Q: The target is a BON domain-containing protein: MYMPWPLPDENWFADTSRQPEPDHEDLRLEALVAQRLSIDWTTRRQQITVAVQNRVVILAGVVSNANARQVAADLAYDVPGVFDICNTLRLSGPRRSHR

The starting design is an 85-residue minibinder: SPPELSLAEILEVFERVVDLLWEGKMTPKDALFYKAMIRRRFPGMSRREAYTVMNKLMNIVEDAKSVEEAKRRAKELLEEVEAAR

Here is the predicted structure of the unmutated complex.
Amino acid sequence: MYMPWPLPDENWFADTSRQPEPDHEDLRLEALVAQRLSIDWTTRRQQITVAVQNRVVILAGVVSNANARQVAADLAYDVPGVFDICNTLRLSGPRRSHR
Amino acid sequence: SPPELSLAEILEVFERVVDLLWEGKMTPKDALFYKAMIRRRFPGMSRREAYTVMNKLMNIVEDAKSVEEAKRRAKELLEEVEAAR
Repeated sequence: MYMPWPLPDENWFADTSRQPEPDHEDLRLEALVAQRLSIDWTTRRQQITVAVQNRVVILAGVVSNANARQVAADLAYDVPGVFDICNTLRLSGPRRSHR
Repeated sequence: SPPELSLAEILEVFERVVDLLWEGKMTPKDALFYKAMIRRRFPGMSRREAYTVMNKLMNIVEDAKSVEEAKRRAKELLEEVEAAR
């Protein structure tokens, strides 16, 4: 009934027929970046969402300090195969920019 | 090769980035686009170096008390990047 892994679906079948496969390299990079973020002392307690598209790592969420944002980017850039990153992490707390 | 962007054009890029960040409207697509524009101004700048410039702009916006201050500091950052090249 329940499967521990995502079921194959139309996207999987389409990849084997006539559409590009899901980018397994992007999935691998996503896992590697997420693993590094989960281990590193500066980032491991931050709520960072990782996605990878065309070897570009997208970091999203809210972090408690600017150092965590920079370290997350550095960890992502250090993963072999990452082409570039887009860091959309925001700092927690009131924004002064409203004024 | 000569840069495709003038000083005035790259300043407009920095100011537009500040505006998007200030309003909370910077999308991933915007971020990649504006990094590419910065790299066009500074041939030889790596993607990591362009990210560092964007990160400094984010820090400026988060720290500034007004968008006017953020734009002034963004111009100072541009001048620093120019001087380092």

Where do they meet?

A: The binder's second helix lies against target Val56, Ile58 and Asp84 to Cys86. Its third helix follows a target helix bearing Arg69, Asp74, Tyr77 and Asp78. These structures and all binding effects, however plausible, are computed rather than measured.

Q: Is predicted binding lower or higher after Arg48Lys?

A: Lower. Arg48, in the binder's third helix, forms salt bridges with target Asp74 and Asp78 and rests against Tyr77. The variant cannot be placed reliably, but the shorter lysine may reach both acids less easily.

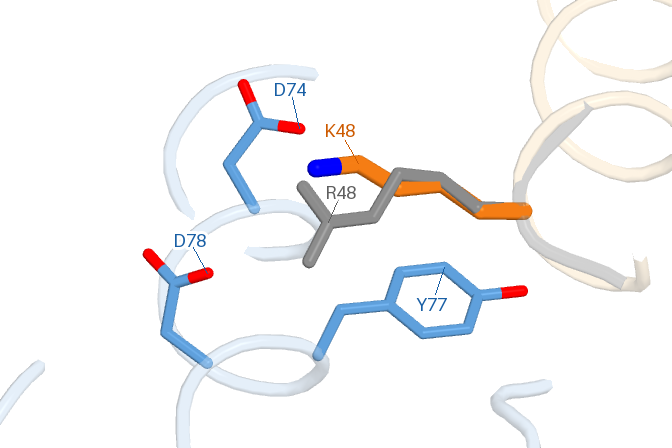
Arg48Lys near target Asp74, Tyr77 and Asp78, with the old side chain gray, the new orange and target residues blue. Only one of the repeated predictions is pictured each time, with dashes for its possible hydrogen bonds; only those that persist from model to model count as bonds in the text.

Q: Where does Tyr51Gly+Lys65Ser land relative to the incumbent, the best design so far?

A: Far below it in the predictions. Third-helix Tyr51 touches target Ala73, Tyr77 and Ile85 and hydrogen-bonds to Asn87, while the binder's loop residue Lys65 only grazes the target. With no dependable pose, neither replacement can be singled out.

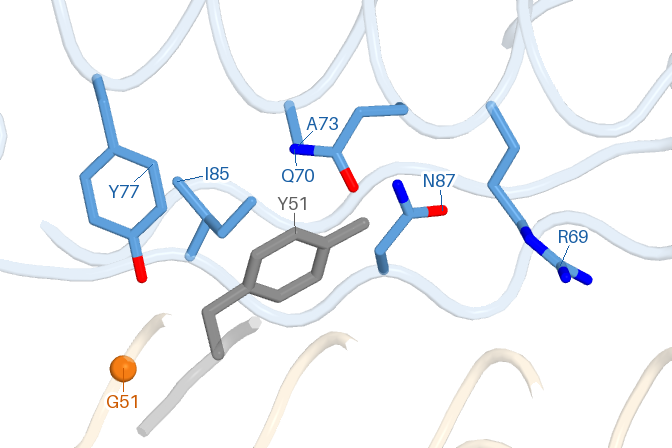
Tyr51Gly near target Ala73, Tyr77, Ile85 and Asn87.

Q: Is Leu21Phe+Pro28Gln harmful or helpful?

A: Very harmful, the predictions suggest. First-helix Leu21 hardly reaches target Arg90, whereas second-helix Pro28 sits against target Ile58 and Cys86. Polar glutamine might suit that nonpolar patch poorly, but the new pose is uncertain and either replacement could be responsible.

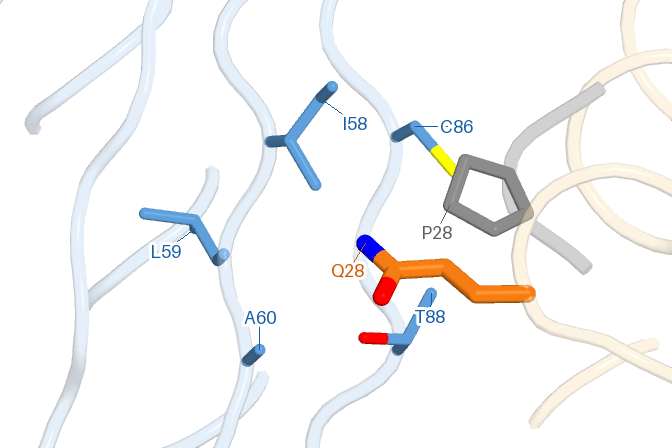
Pro28Gln near target Ile58 and Cys86.

Q: Is binding expected to be lower or higher after Glu62Asp?

A: Much higher, so this design becomes the incumbent. Both acids, in the binder's third helix, pair with target Arg69 and touch Leu91. The pose shifts, and binder Asn55 loses its hydrogen bond to Arg69. The shorter acid may seat the helix better, though the contacts do not explain the gain.

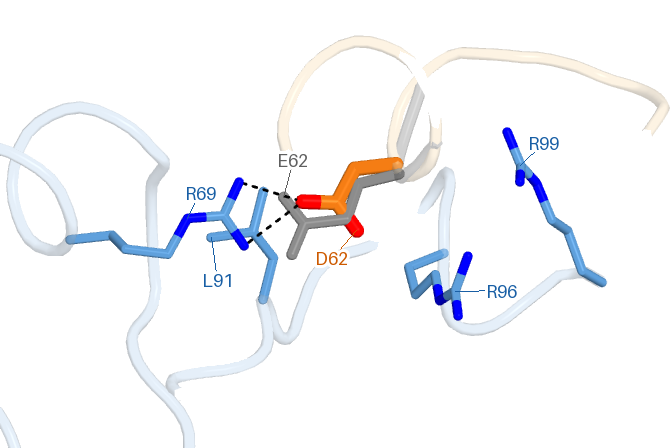
Glu62Asp near target Arg69 and Leu91.

Q: Where does Tyr51Gly+Met58Gln land?

A: Far below the incumbent, as modelled. The binder's third helix gives up the ring that lies on target Ala73 and Tyr77, and the methionine against target Arg69 becomes a polar amide. Losing both nonpolar surfaces may be too much, but there is no trustworthy pose to check.

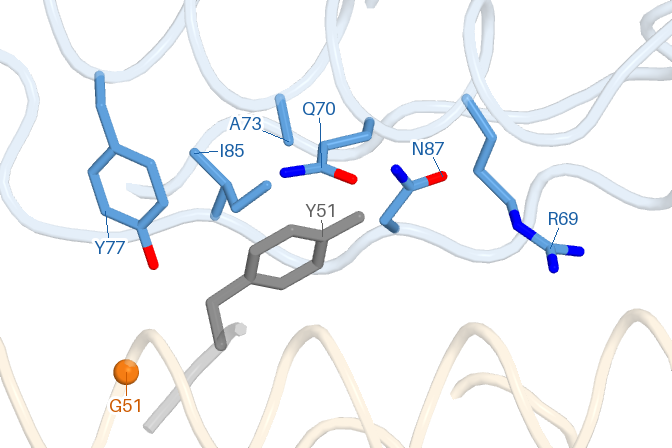
Tyr51Gly near target Arg69, Ala73 and Tyr77.

Q: Does Ala31Asn+Lys65Ile harm or help?

A: It is predicted to help, and both replacements carry forward. Second-helix Ala31 only brushes target Cys86, while the larger asparagine settles against it. Binder position 65 has no lasting contact either way. The pose shifts, and binder Tyr51 stops packing against target Ile85 and Asn87. The closer fit at Cys86 may contribute, but neither replacement is tested alone.

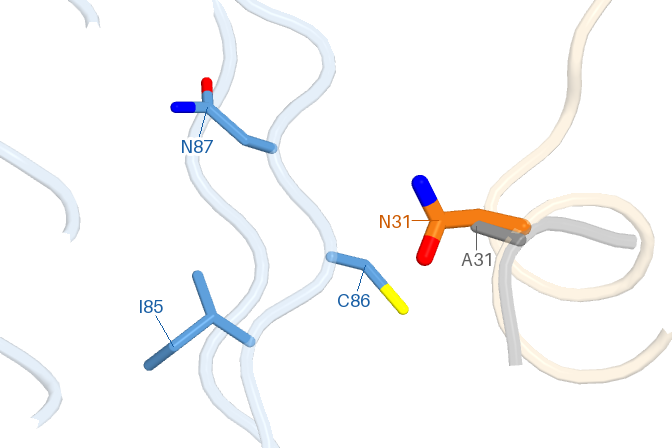
Ala31Asn near target Ile85, Cys86 and Asn87.

Q: Is predicted binding lower or higher after Arg47Leu?

A: Lower. Leucine preserves this third-helix position's packing against target Phe83 and Asp84, but the hydrogen bonds to target Tyr77 and the Phe83 backbone disappear. Packing alone seems an incomplete substitute.

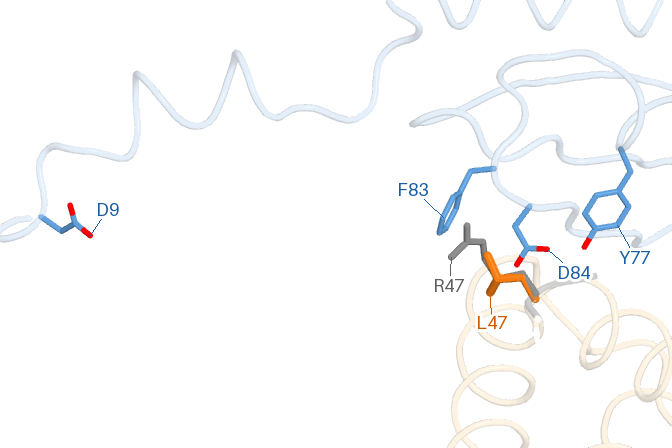
Arg47Leu near target Tyr77, Phe83 and Asp84.

Q: Where does Arg39Met stand against the incumbent?

A: On par in the predictions, so it is not kept. Neither side chain at this second-helix position consistently touches the target, which probably explains why the charge is dispensable.

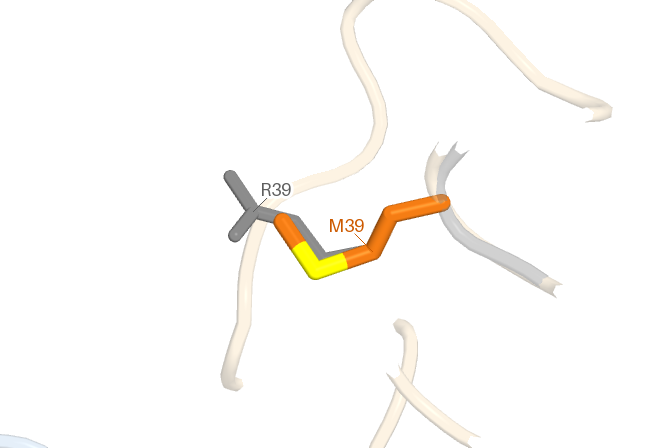
Arg39Met, with no target residue near enough to draw.

Q: Is Arg48Met harmful or helpful?

A: Very harmful, as computed. Methionine still lies against target Tyr77, and a backbone hydrogen bond to that residue appears, but a neutral side chain cannot keep the salt bridges to target Asp74 and Asp78.

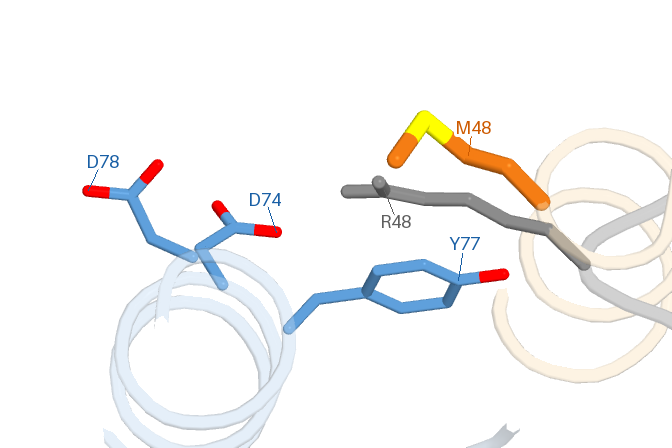
Arg48Met near target Asp74, Tyr77 and Asp78.

Q: And is binding lower or higher after Arg48Gln?

A: Much lower, by prediction. Glutamine makes the same contacts with target Tyr77 as methionine and loses the same salt bridges. Polarity apparently cannot stand in for positive charge beside these acids.

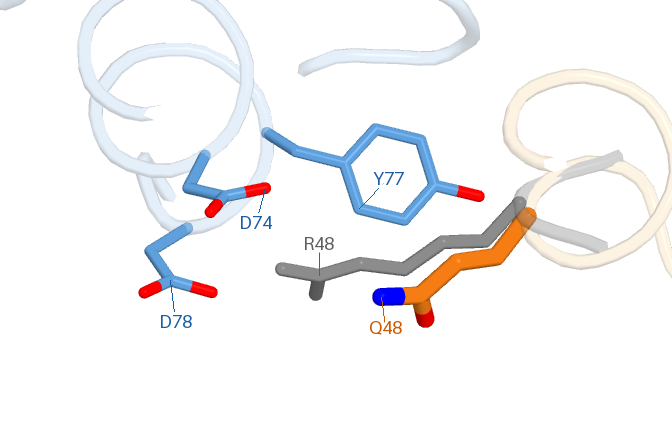
Arg48Gln near target Asp74, Tyr77 and Asp78.

Q: Where does Trp22Tyr+Leu32Lys land?

A: Far below the incumbent in predicted binding. First-helix Tyr22 reaches target Arg95, where tryptophan has no stable contact. In the second helix, lysine loses leucine's packing against target Asp84 and Cys86. That loss is a plausible cause, though Leu32Lys is not isolated.

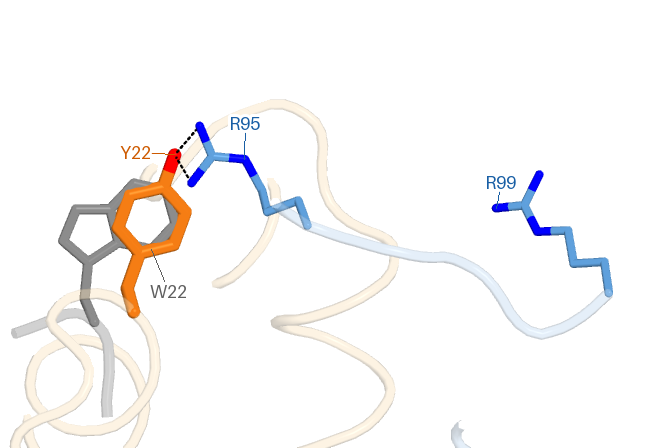
Trp22Tyr near target Arg95 and Arg99.

Q: Is Ile10Ala+Met58Lys harmful or helpful?

A: The predictions make it very harmful. Binder Met58 lies against target Arg69 and Asn87, and lysine trades this for a hydrogen bond to the Asn87 backbone. As the pose moves, binder Tyr51 regains packing with Asn87 and binder Leu32 leaves target Cys86. A positive charge beside Arg69 may be unwelcome, though shrinking first-helix Ile10, which has no regular target contact, could also disturb the binder's fold.

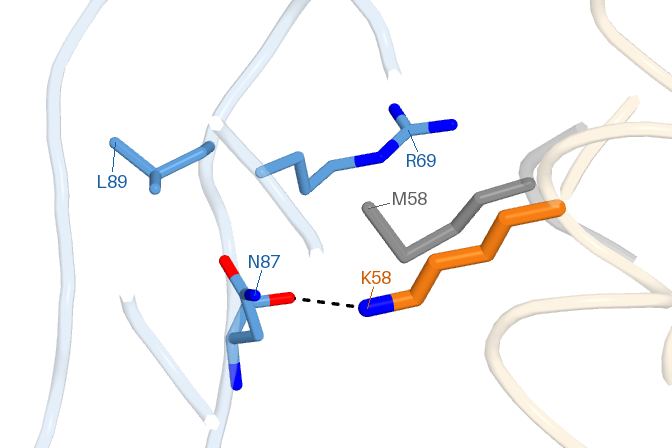
Met58Lys near target Arg69, Asn87 and Leu89.

Q: Is modelled binding lower or higher after Tyr51Gly alone?

A: Higher, and this design becomes the incumbent. The ring's packing against target Ala73 and Tyr77 dwindles to a faint touch on Tyr77, but binder Asn55 gains a hydrogen bond to target Asn87, perhaps because there is now room. The earlier designs with this glycine have other partner replacements and precede the shift that trims Tyr51's contacts, so context seems to matter.

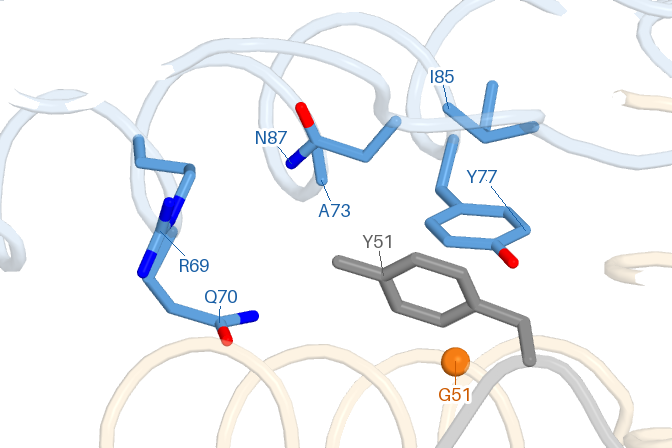
Tyr51Gly near target Ala73, Tyr77 and Asn87.

Q: Where does Glu12Lys+Arg48Lys land?

A: On par, as computed, so the incumbent stays. First-helix position 12 makes no steady contact. Binder Lys48 keeps the salt bridge to target Asp78 and touches Asp74 and Tyr77. Retained charge may explain why it fares better than the neutral replacements. Since Arg48Lys alone hurts the starting design, this tolerance may depend on Glu12Lys or the replacements already adopted.

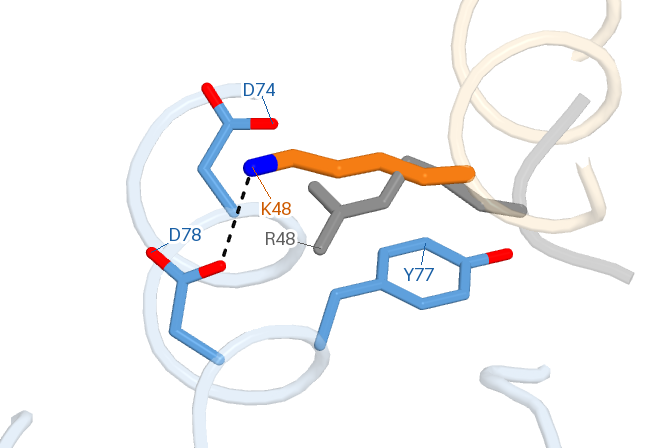
Arg48Lys near target Asp74, Tyr77 and Asp78.

Q: Is Leu5Asn harmful or helpful?

A: Neither, the predictions suggest, and it is left out. This binder loop position has no persistent target contact with either side chain, so its polarity probably matters little.

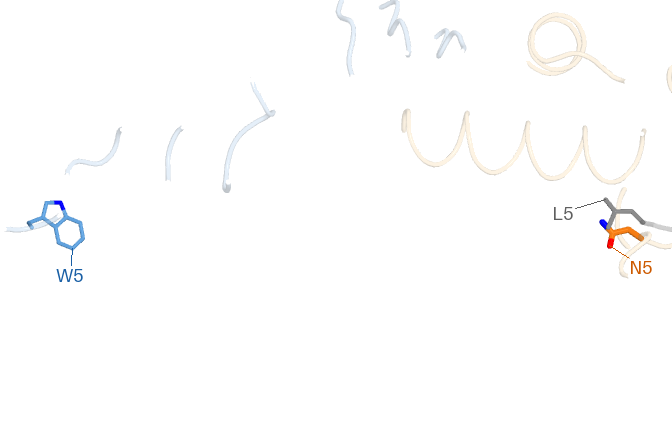
Leu5Asn near target Trp5.

Q: Is binding lower or higher after Trp22Tyr alone?

A: It is predicted to be essentially the same, and tryptophan stays. In this incumbent, binder Trp22 touches target His98, and the smaller tyrosine loses that contact at no evident cost. This points toward Leu32Lys in the earlier pair, although the background differs.

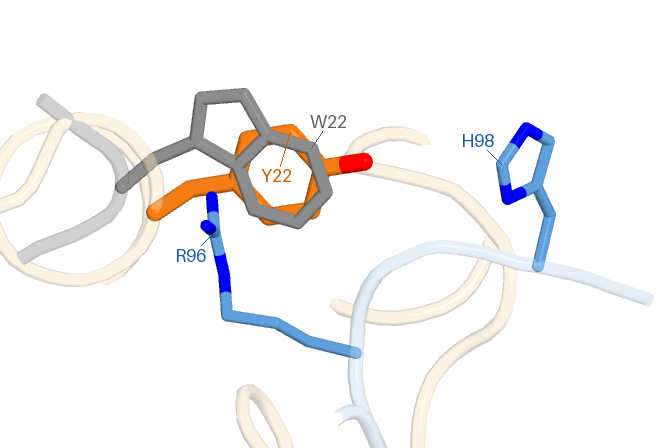
Trp22Tyr near target Arg96 and His98.

Q: Where does Arg40Leu+Asp62His land?

A: Far below the incumbent, as modelled. Binder His62 touches target Leu91 and Arg95 but loses the salt bridge to Arg69, and second-helix position 40 loses a glancing contact with target Pro6. The pose shifts, bringing binder Trp22 to target Arg95 and Ser97 and drawing binder Leu32 off target Cys86. The missing acid is the likelier cause, though the replacements come together.

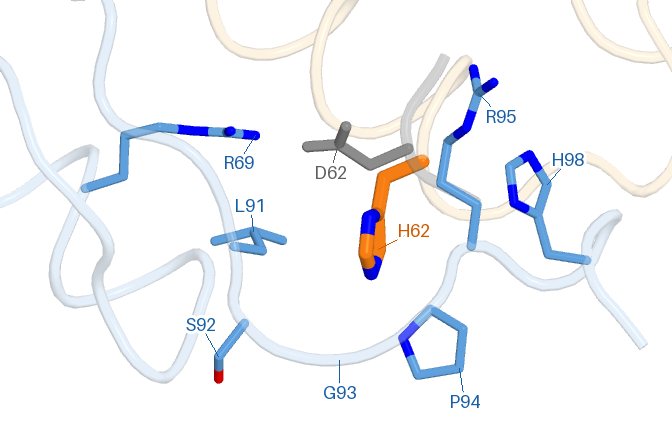
Asp62His near target Arg69, Leu91 and Arg95.

Q: Is Glu9Ser harmful or helpful?

A: Neither, by prediction, so the incumbent stands. First-helix Glu9 leans on target Trp5 and the shorter serine does not, suggesting that this contact adds little.

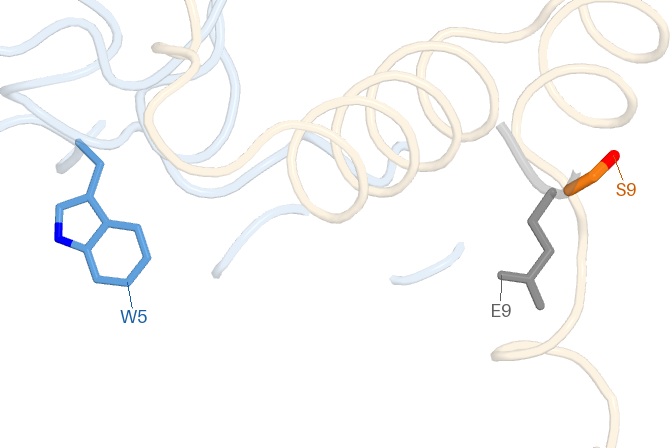
Glu9Ser near target Trp5.

Q: Which design is best overall?

A: Ala31Asn+Tyr51Gly+Glu62Asp+Lys65Ile, which has a confidently modelled interface and is predicted to bind far better than the start. Its sequence is: SPPELSLAEILEVFERVVDLLWEGKMTPKDNLFYKAMIRRRFPGMSRREAGTVMNKLMNIVDDAISVEEAKRRAKELLEEVEAAR

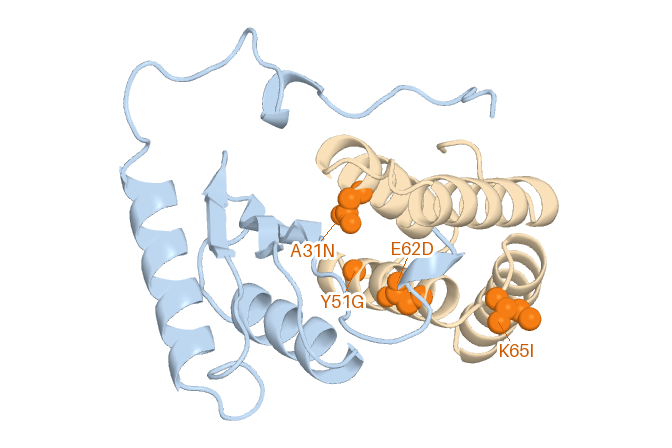
The whole complex, target pale blue and binder pale orange, with side chains that differ from the start as orange spheres.

Q: What does this target want from a binder?

A: The predictions favor complementary charges along the binder's third helix: a positive residue at 48, most reliably arginine, for target Asp74 and Asp78, and a short acid at 62 for target Arg69. They also favor hydrogen-bonding Arg47 and, in the later background, glycine at 51, with binder Asn55 reaching target Asn87.

On the second helix, the best design packs Pro28, Asn31 and Leu32 around target Cys86 and pairs binder Lys35 with target Asp84, though none of these is tested alone. The predictions argue against neutral residues at binder position 48 and leucine at 47. Less certainly, because the evidence comes from paired replacements, they disfavor losing the acid at 62 or putting polar or charged side chains at 28, 32 and 58.